Client: A tyrosine at the very end of the target chain sits in the site this nanobody faces. The target is a DUF4249 family protein from Cytophagales.

Target sequence: MKKTIYLLTVVTTIFLTGCQNENSVNPRPTEEIVSTVTISGRVRAELVTTNAVLENAPDGLKIVAEISTRDLAQNPSSSITYPNKYYETTLSNGQYSINVEAGPFGSTVRLYFPDFRADVQTASTPVSTLFSGATRTDFVVKGVSSIVDFNY

Starting nanobody: EVQLVESGGGLVEAGGSLRLSCVASGLTFSDYAMAWFRQVPGQEREFVSHISRSGGDTYYADSVKGRFTISRDNAKNAMYLQMNELKPDDTAVYYCAAIRPFIRDFFTPELYRFWGQGTQVTVSS

This is the structural model for those sequences.
Amino acid sequence: MKKTIYLLTVVTTIFLTGCQNENSVNPRPTEEIVSTVTISGRVRAELVTTNAVLENAPDGLKIVAEISTRDLAQNPSSSITYPNKYYETTLSNGQYSINVEAGPFGSTVRLYFPDFRADVQTASTPVSTLFSGATRTDFVVKGVSSIVDFNY
Amino acid sequence: EVQLVESGGGLVEAGGSLRLSCVASGLTFSDYAMAWFRQVPGQEREFVSHISRSGGDTYYADSVKGRFTISRDNAKNAMYLQMNELKPDDTAVYYCAAIRPFIRDFFTPELYRFWGQGTQVTVSS
């Protein structure tokens, strides 16, 4: 199984931290109105200064999506602290795909594109170059996939 | 084809002023940070000033701080350099250049992807 394609496939159902053994009874989910939706996109960077195109950003970059669990609640309360929930994927061939939860009224998603260092091919010699990451905001709703591209 | 075209250079007496313009075509101008570099014959290109994509952050070489002002107008695909209190040491060919905004080393000329052909500024004493 490819490491970057399916966050859903990291269902080592019971990771032994605080849950009962899976060989007895599976717990029922408490949030049945939440849907999983996909955010995907292309990520590019200027890795060659002597051509007319941006290159794929390097394989292995970790893209993180963040939501507030407040967005997952049917009746959110101002008296409750809602922790964030994080989803992670790895860039491959300039592309990423990440599954996130859309709440009953949608979810606001913050996407984190990381810092990275790479050699940039120039007209003279390659230059080891730091690229700063950035955050992008998206909004997801049940049944609708989303595309968020990012160019460094 | 991306083009950056400088204008506004010329001959000016010391203490005078010039305004350089750089007009861009063939790129999404608001996706790029922009800079001015200058070059004196026999020397490497020297960083002069840098401006972020939105124009909200500006940077200046120490030699020009307080005398030069960089600005941009994204609606016109243009960047400007207002040069006041010009000195003979400001004599150079001035280049505009474009760089992806997430590259941190914006002082390094080799990392700039697009360059203009340059405009001569000559400051007589």

Consultant: That is target Y152, with both chains numbered sequentially rather than by an antibody scheme. The binder approaches mainly through CDR3. All structures and outcomes here are computed predictions, not measurements. Each mutant is made from, and compared with, the incumbent, the best design so far.

Client: Take R104I/R113K in CDR3. Binder R104 pairs backbones with target L130, lies against L130 and S132, hydrogen-bonds to S132 and salt-bridges D115. Binder R113 salt-bridges target E46, touches A52 and bonds to the N51 backbone.

Consultant: The pair is predicted to improve binding and becomes the incumbent. I104 keeps the backbone pairing and packing but loses arginine's polar contacts. K113 retains E46, trades A52 for T49 and adds hydrogen bonds to target N51 and the V53 backbone. Lysine may fit that loop better, though neither mutation can take sole credit.

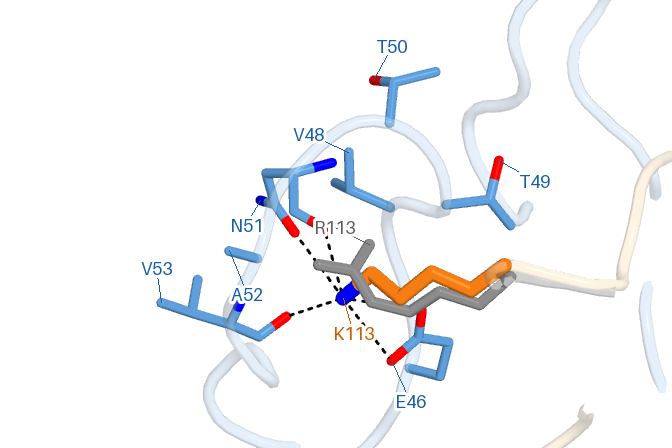
R113K, with the old side chain gray, the new one orange, and target residues including E46, T49, N51 and V53 blue. These views use one predicted model apiece and draw its polar contacts as dashes; some don't hold up in repeat predictions, and the text doesn't count them.

Client: What about D105Q? This CDR3 aspartate has no consistent partner on the target.

Consultant: It is predicted to be harmless, with no gain, so the incumbent stays. Q105 rests on target T129 and bonds to the S128 and L130 backbones, while binder F102 loses a bond to target S132. The changes may offset each other.

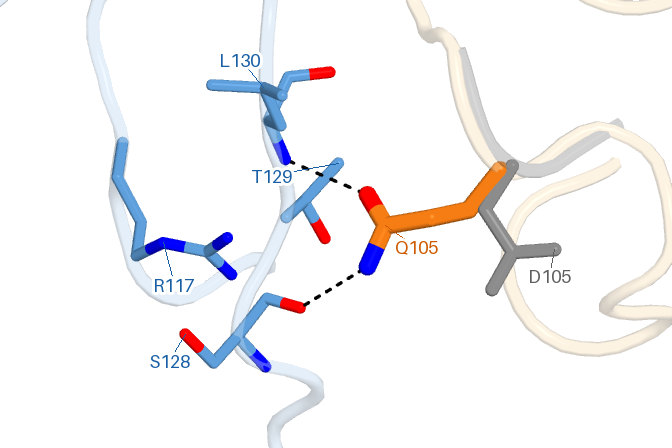
D105Q beside target S128, T129 and L130.

Client: And I104V? The isoleucine pairs backbones with target L130 and touches L130 and S132.

Consultant: Valine is predicted to be advantageous and is carried forward. Its contacts are the same, so they do not explain the gain. Perhaps a smaller β-branched side chain sits more easily against the target strand.

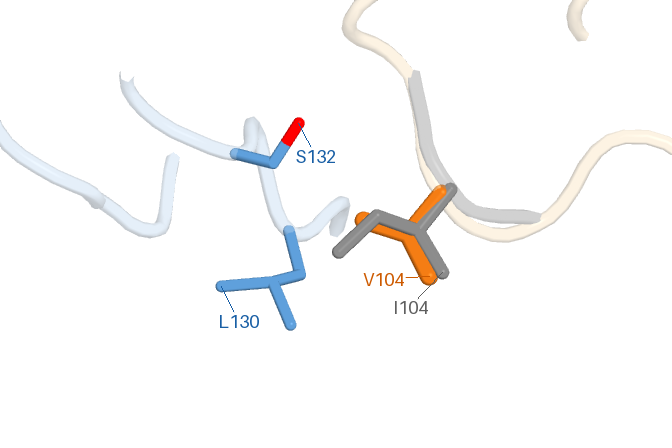
I104V with target L130 and S132.

Client: With valine in place, how does D105Q fare? The aspartate still lacks a lasting contact.

Consultant: Predicted binding is essentially unchanged, and D105 stays. Glutamine again reaches target S128, T129 and L130, this time with no loss elsewhere. In both mutants, its hydrogen bonds may merely repay the cost of displacing water.

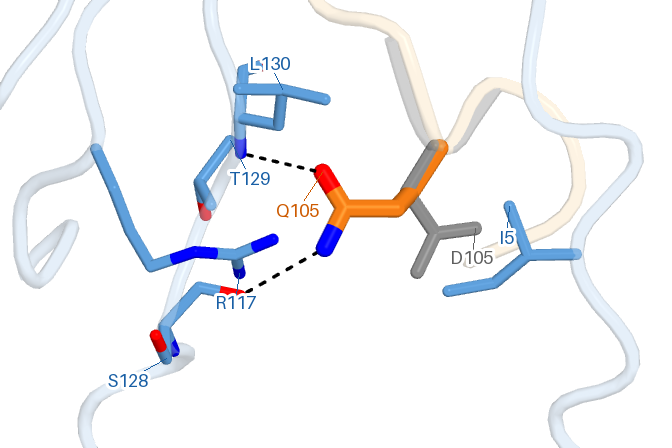
D105Q near target S128, T129 and L130, with the old binder laid onto the new pose.

Client: What does R100L do? In CDR3, R100 lies against target E46, L54 and Y152 and hydrogen-bonds to the N151 and Y152 backbones.

Consultant: It is predicted to impair binding severely, so arginine stays. The mutant cannot be placed reliably on the target. Leucine is shorter and has no side-chain donors, so it probably cannot hold the target's chain end.

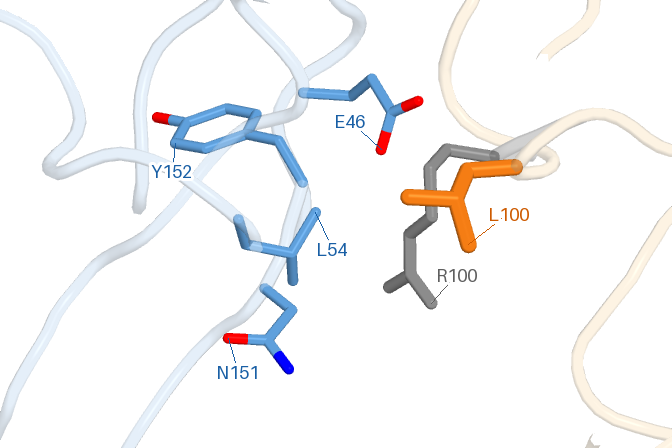
R100L among target E46, L54, N151 and Y152.

Client: Consider F102H, also in CDR3. F102 bonds through its backbone to target S132 and contacts A134, F150 and Y152.

Consultant: This mutation is predicted to be helpful and joins the incumbent. H102 gives up A134 but keeps the backbone bonds and both aromatic neighbours, adding hydrogen bonds to the side chain and backbone of S132. A polar ring plausibly suits a spot where serine borders aromatic residues.

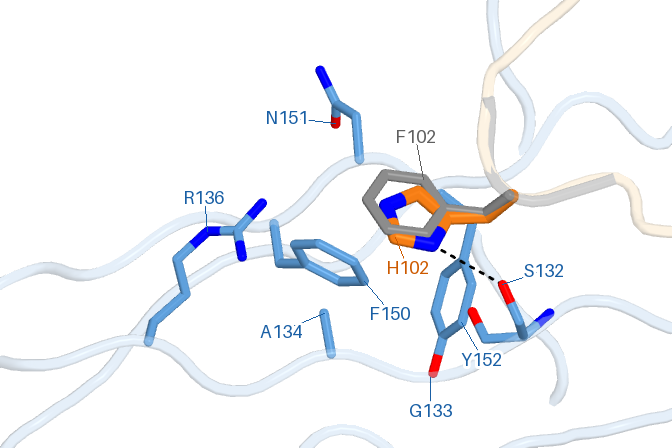
F102H with target S132, A134, F150 and Y152.

Client: And R100K? The arginine now touches target E46, L54 and Y152 and bonds to the N151 backbone.

Consultant: Lysine is predicted to be very damaging and is dropped. Only the L54 contact survives. Positive charge alone seems insufficient; arginine's flat guanidinium group probably supplies reach, packing and hydrogen bonding together.

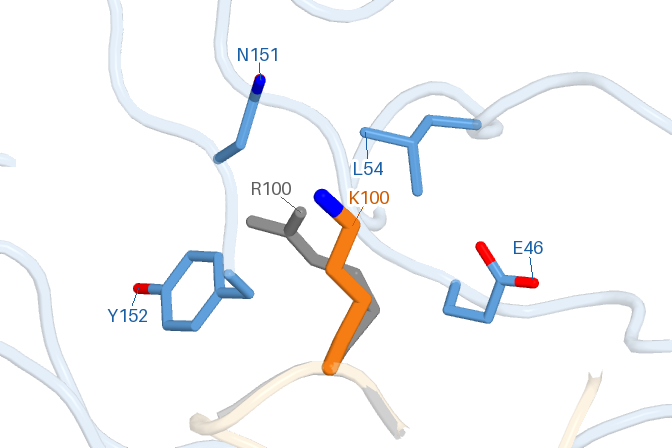
R100K beside target E46, L54, N151 and Y152.

Client: How about I103P? This CDR3 isoleucine rests against target T129 and F131.

Consultant: The incumbent stays, as proline is predicted to be very harmful. No dependable bound arrangement emerges. Proline may both remove hydrophobic packing and distort the backbone between binder positions 102 and 104, which pair with the target.

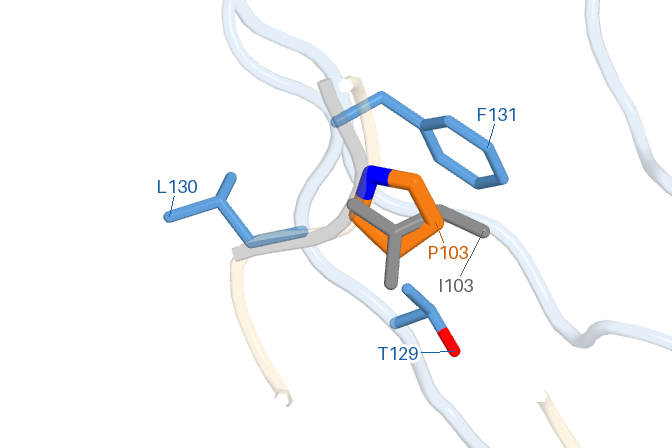
I103P with target T129, L130 and F131.

Client: What of R100D, replacing the arginine that meets target E46, L54, N151 and Y152?

Consultant: It is predicted to impair binding greatly and is discarded. Its placement is too uncertain to read contacts from. Aspartate lacks arginine's reach, and its charge would likely repel target E46.

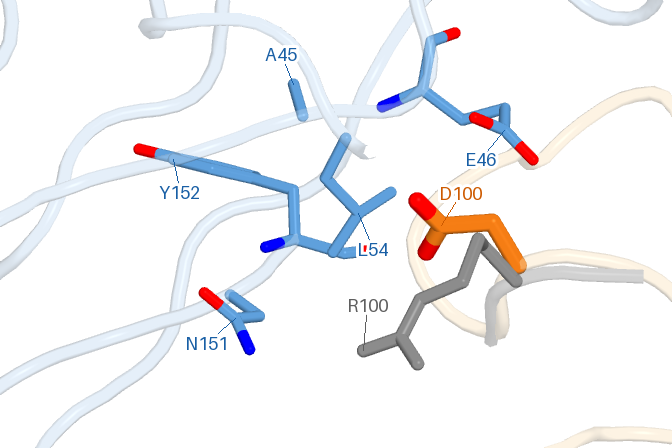
R100D near target E46, L54, N151 and Y152, with the mutant laid onto the earlier design's pose.

Client: In CDR2 there is R53S. Binder R53 sits near another positive residue, target R136.

Consultant: Serine is predicted to be tolerated, without benefit, so R53 remains. S53 makes no persistent contact. Since removing the like charge changes little, the repulsion is probably weak or screened by solvent.

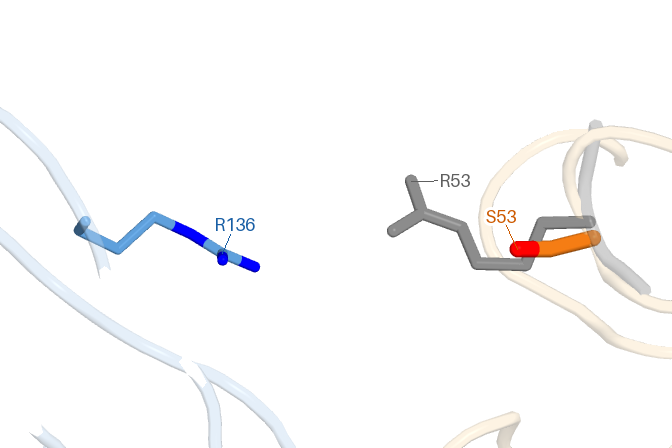
R53S opposite target R136.

Client: What happens with H102Y/E110K? H102 bonds to target S132 and touches F150 and Y152, while E110, in CDR3, leans on target T122.

Consultant: Together they are predicted to be harmful, and neither is kept. Y102 reaches target A134 and bonds to R136 but lacks histidine's side-chain bonds to S132. K110 keeps T122, adding target V127 and a bond to T125. Losing the S132 bonds may outweigh these additions, but either mutation could be responsible.

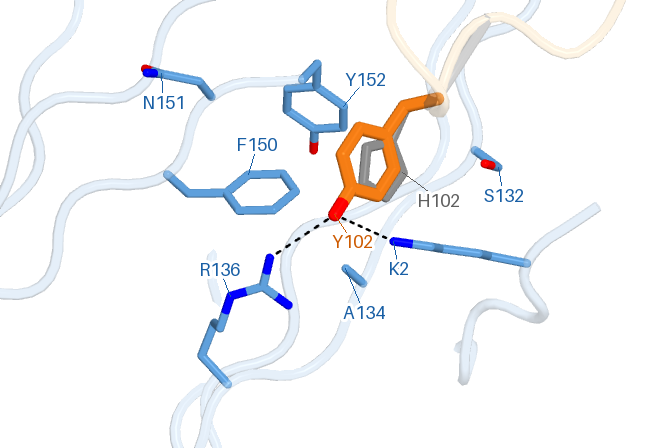
H102Y among target S132, A134, R136, F150 and Y152.

Client: And P101Y/H102A? Binder P101 only grazes target Y152, and H102 engages S132, F150 and Y152.

Consultant: This mutant is predicted to be highly damaging, leaving the incumbent in place. It has no trustworthy bound position. Proline may shape CDR3, and alanine lacks histidine's ring and polar atoms, but the two effects cannot be separated.

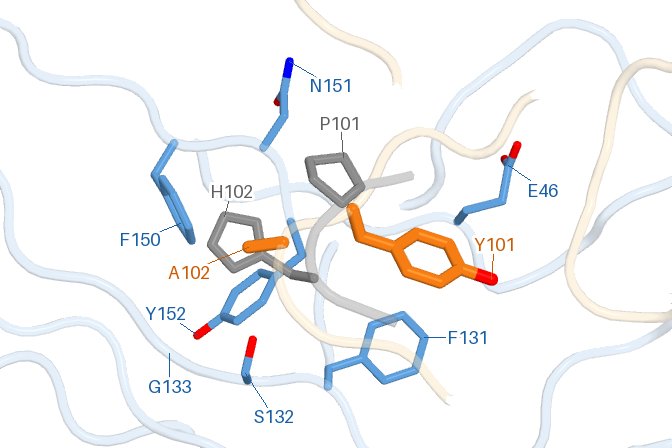
P101Y/H102A near target S132, F150 and Y152, with the mutant laid onto the earlier design's pose.

Client: V104R restores the starting residue. Valine pairs backbones with target L130 and touches L130 and S132. What follows?

Consultant: The reversal is predicted to impair binding, so valine stays. Arginine keeps those contacts without recovering its original salt bridge to target D115. As valine also outperforms isoleucine, compactness may be what matters here.

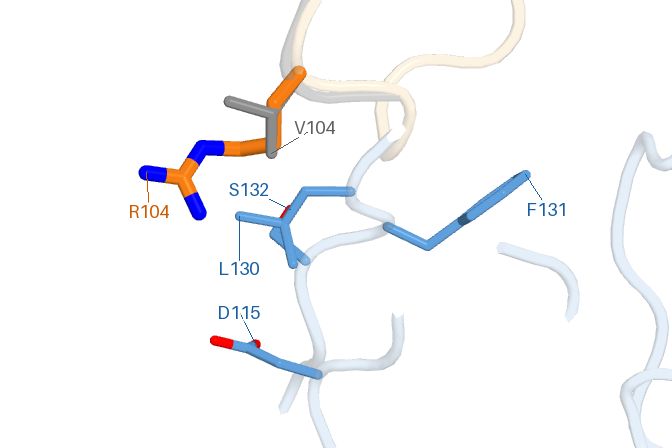
V104R with target D115, L130 and S132.

Client: How does R100F compare, given arginine's packing against target E46, L54 and Y152 and its bond to N151?

Consultant: Phenylalanine is predicted to be severely harmful and is not adopted. It touches E46 and L54 but misses N151 and Y152, and binder K113 loses target T49. As with the other replacements, the likely problem is losing hold of the target's chain end.

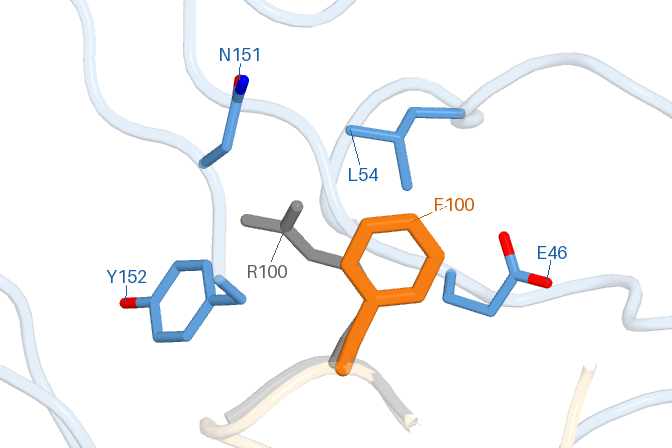
R100F among target E46, L54, N151 and Y152.

Client: And H102F/K113M? H102 meets target S132, F150 and Y152. K113 salt-bridges target E46, touches T49 and bonds to the N51 and V53 backbones.

Consultant: The combination is predicted to impair binding sharply and is set aside. F102 regains target A134 but loses the side-chain bonds to S132. M113 touches target E46 and A52 without a salt bridge or hydrogen bonds. Exchanging phenylalanine and histidine alone makes a smaller difference, which suggests that methionine adds to the loss.

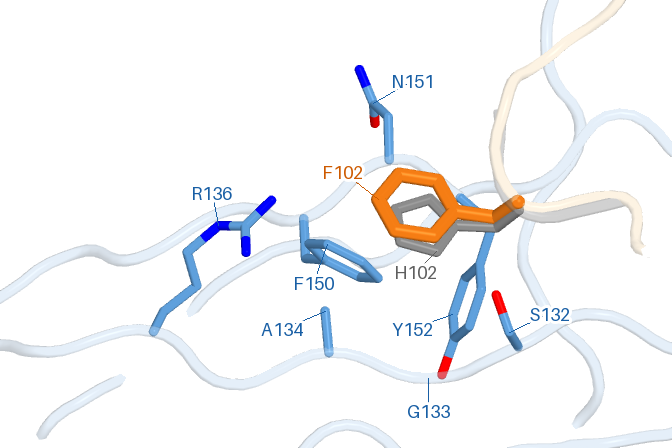
H102F beside target S132, A134, F150 and Y152.

Client: Which design is best overall?

Consultant: The one carrying F102H/R104V/R113K. Together these mutations are predicted to improve binding greatly over the start, with a confidently modelled interface.

Final sequence: EVQLVESGGGLVEAGGSLRLSCVASGLTFSDYAMAWFRQVPGQEREFVSHISRSGGDTYYADSVKGRFTISRDNAKNAMYLQMNELKPDDTAVYYCAAIRPHIVDFFTPELYKFWGQGTQVTVSS

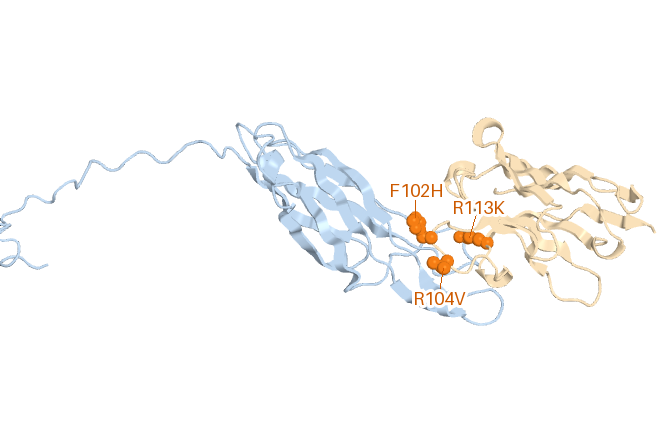
The whole final complex, with the target pale blue, the binder pale orange and side chains that differ from the start as orange spheres.

Client: So what does this target want from a binder?

Consultant: The predictions favor a CDR3 that pairs its backbone with target L130 and S132. Along it, they prefer a small polar ring, histidine, at 102 against target S132, F150 and Y152, and compact valine at 104. Between them, hydrophobic I103 covers target T129 and F131. Two positive residues meet target E46: arginine at 100, reaching N151 and Y152, and probably lysine at 113, bonding to the N51 and V53 backbones. Binder L111 covers target V120 and V127, though no mutant tests it.

The predictions argue against replacing R100, even with lysine, and against proline at 103 or arginine at 104. They also disfavor all the double mutants that give up H102. Extra hydrogen bonds from binder position 105, or removing the charge at 53, bring no expected gain.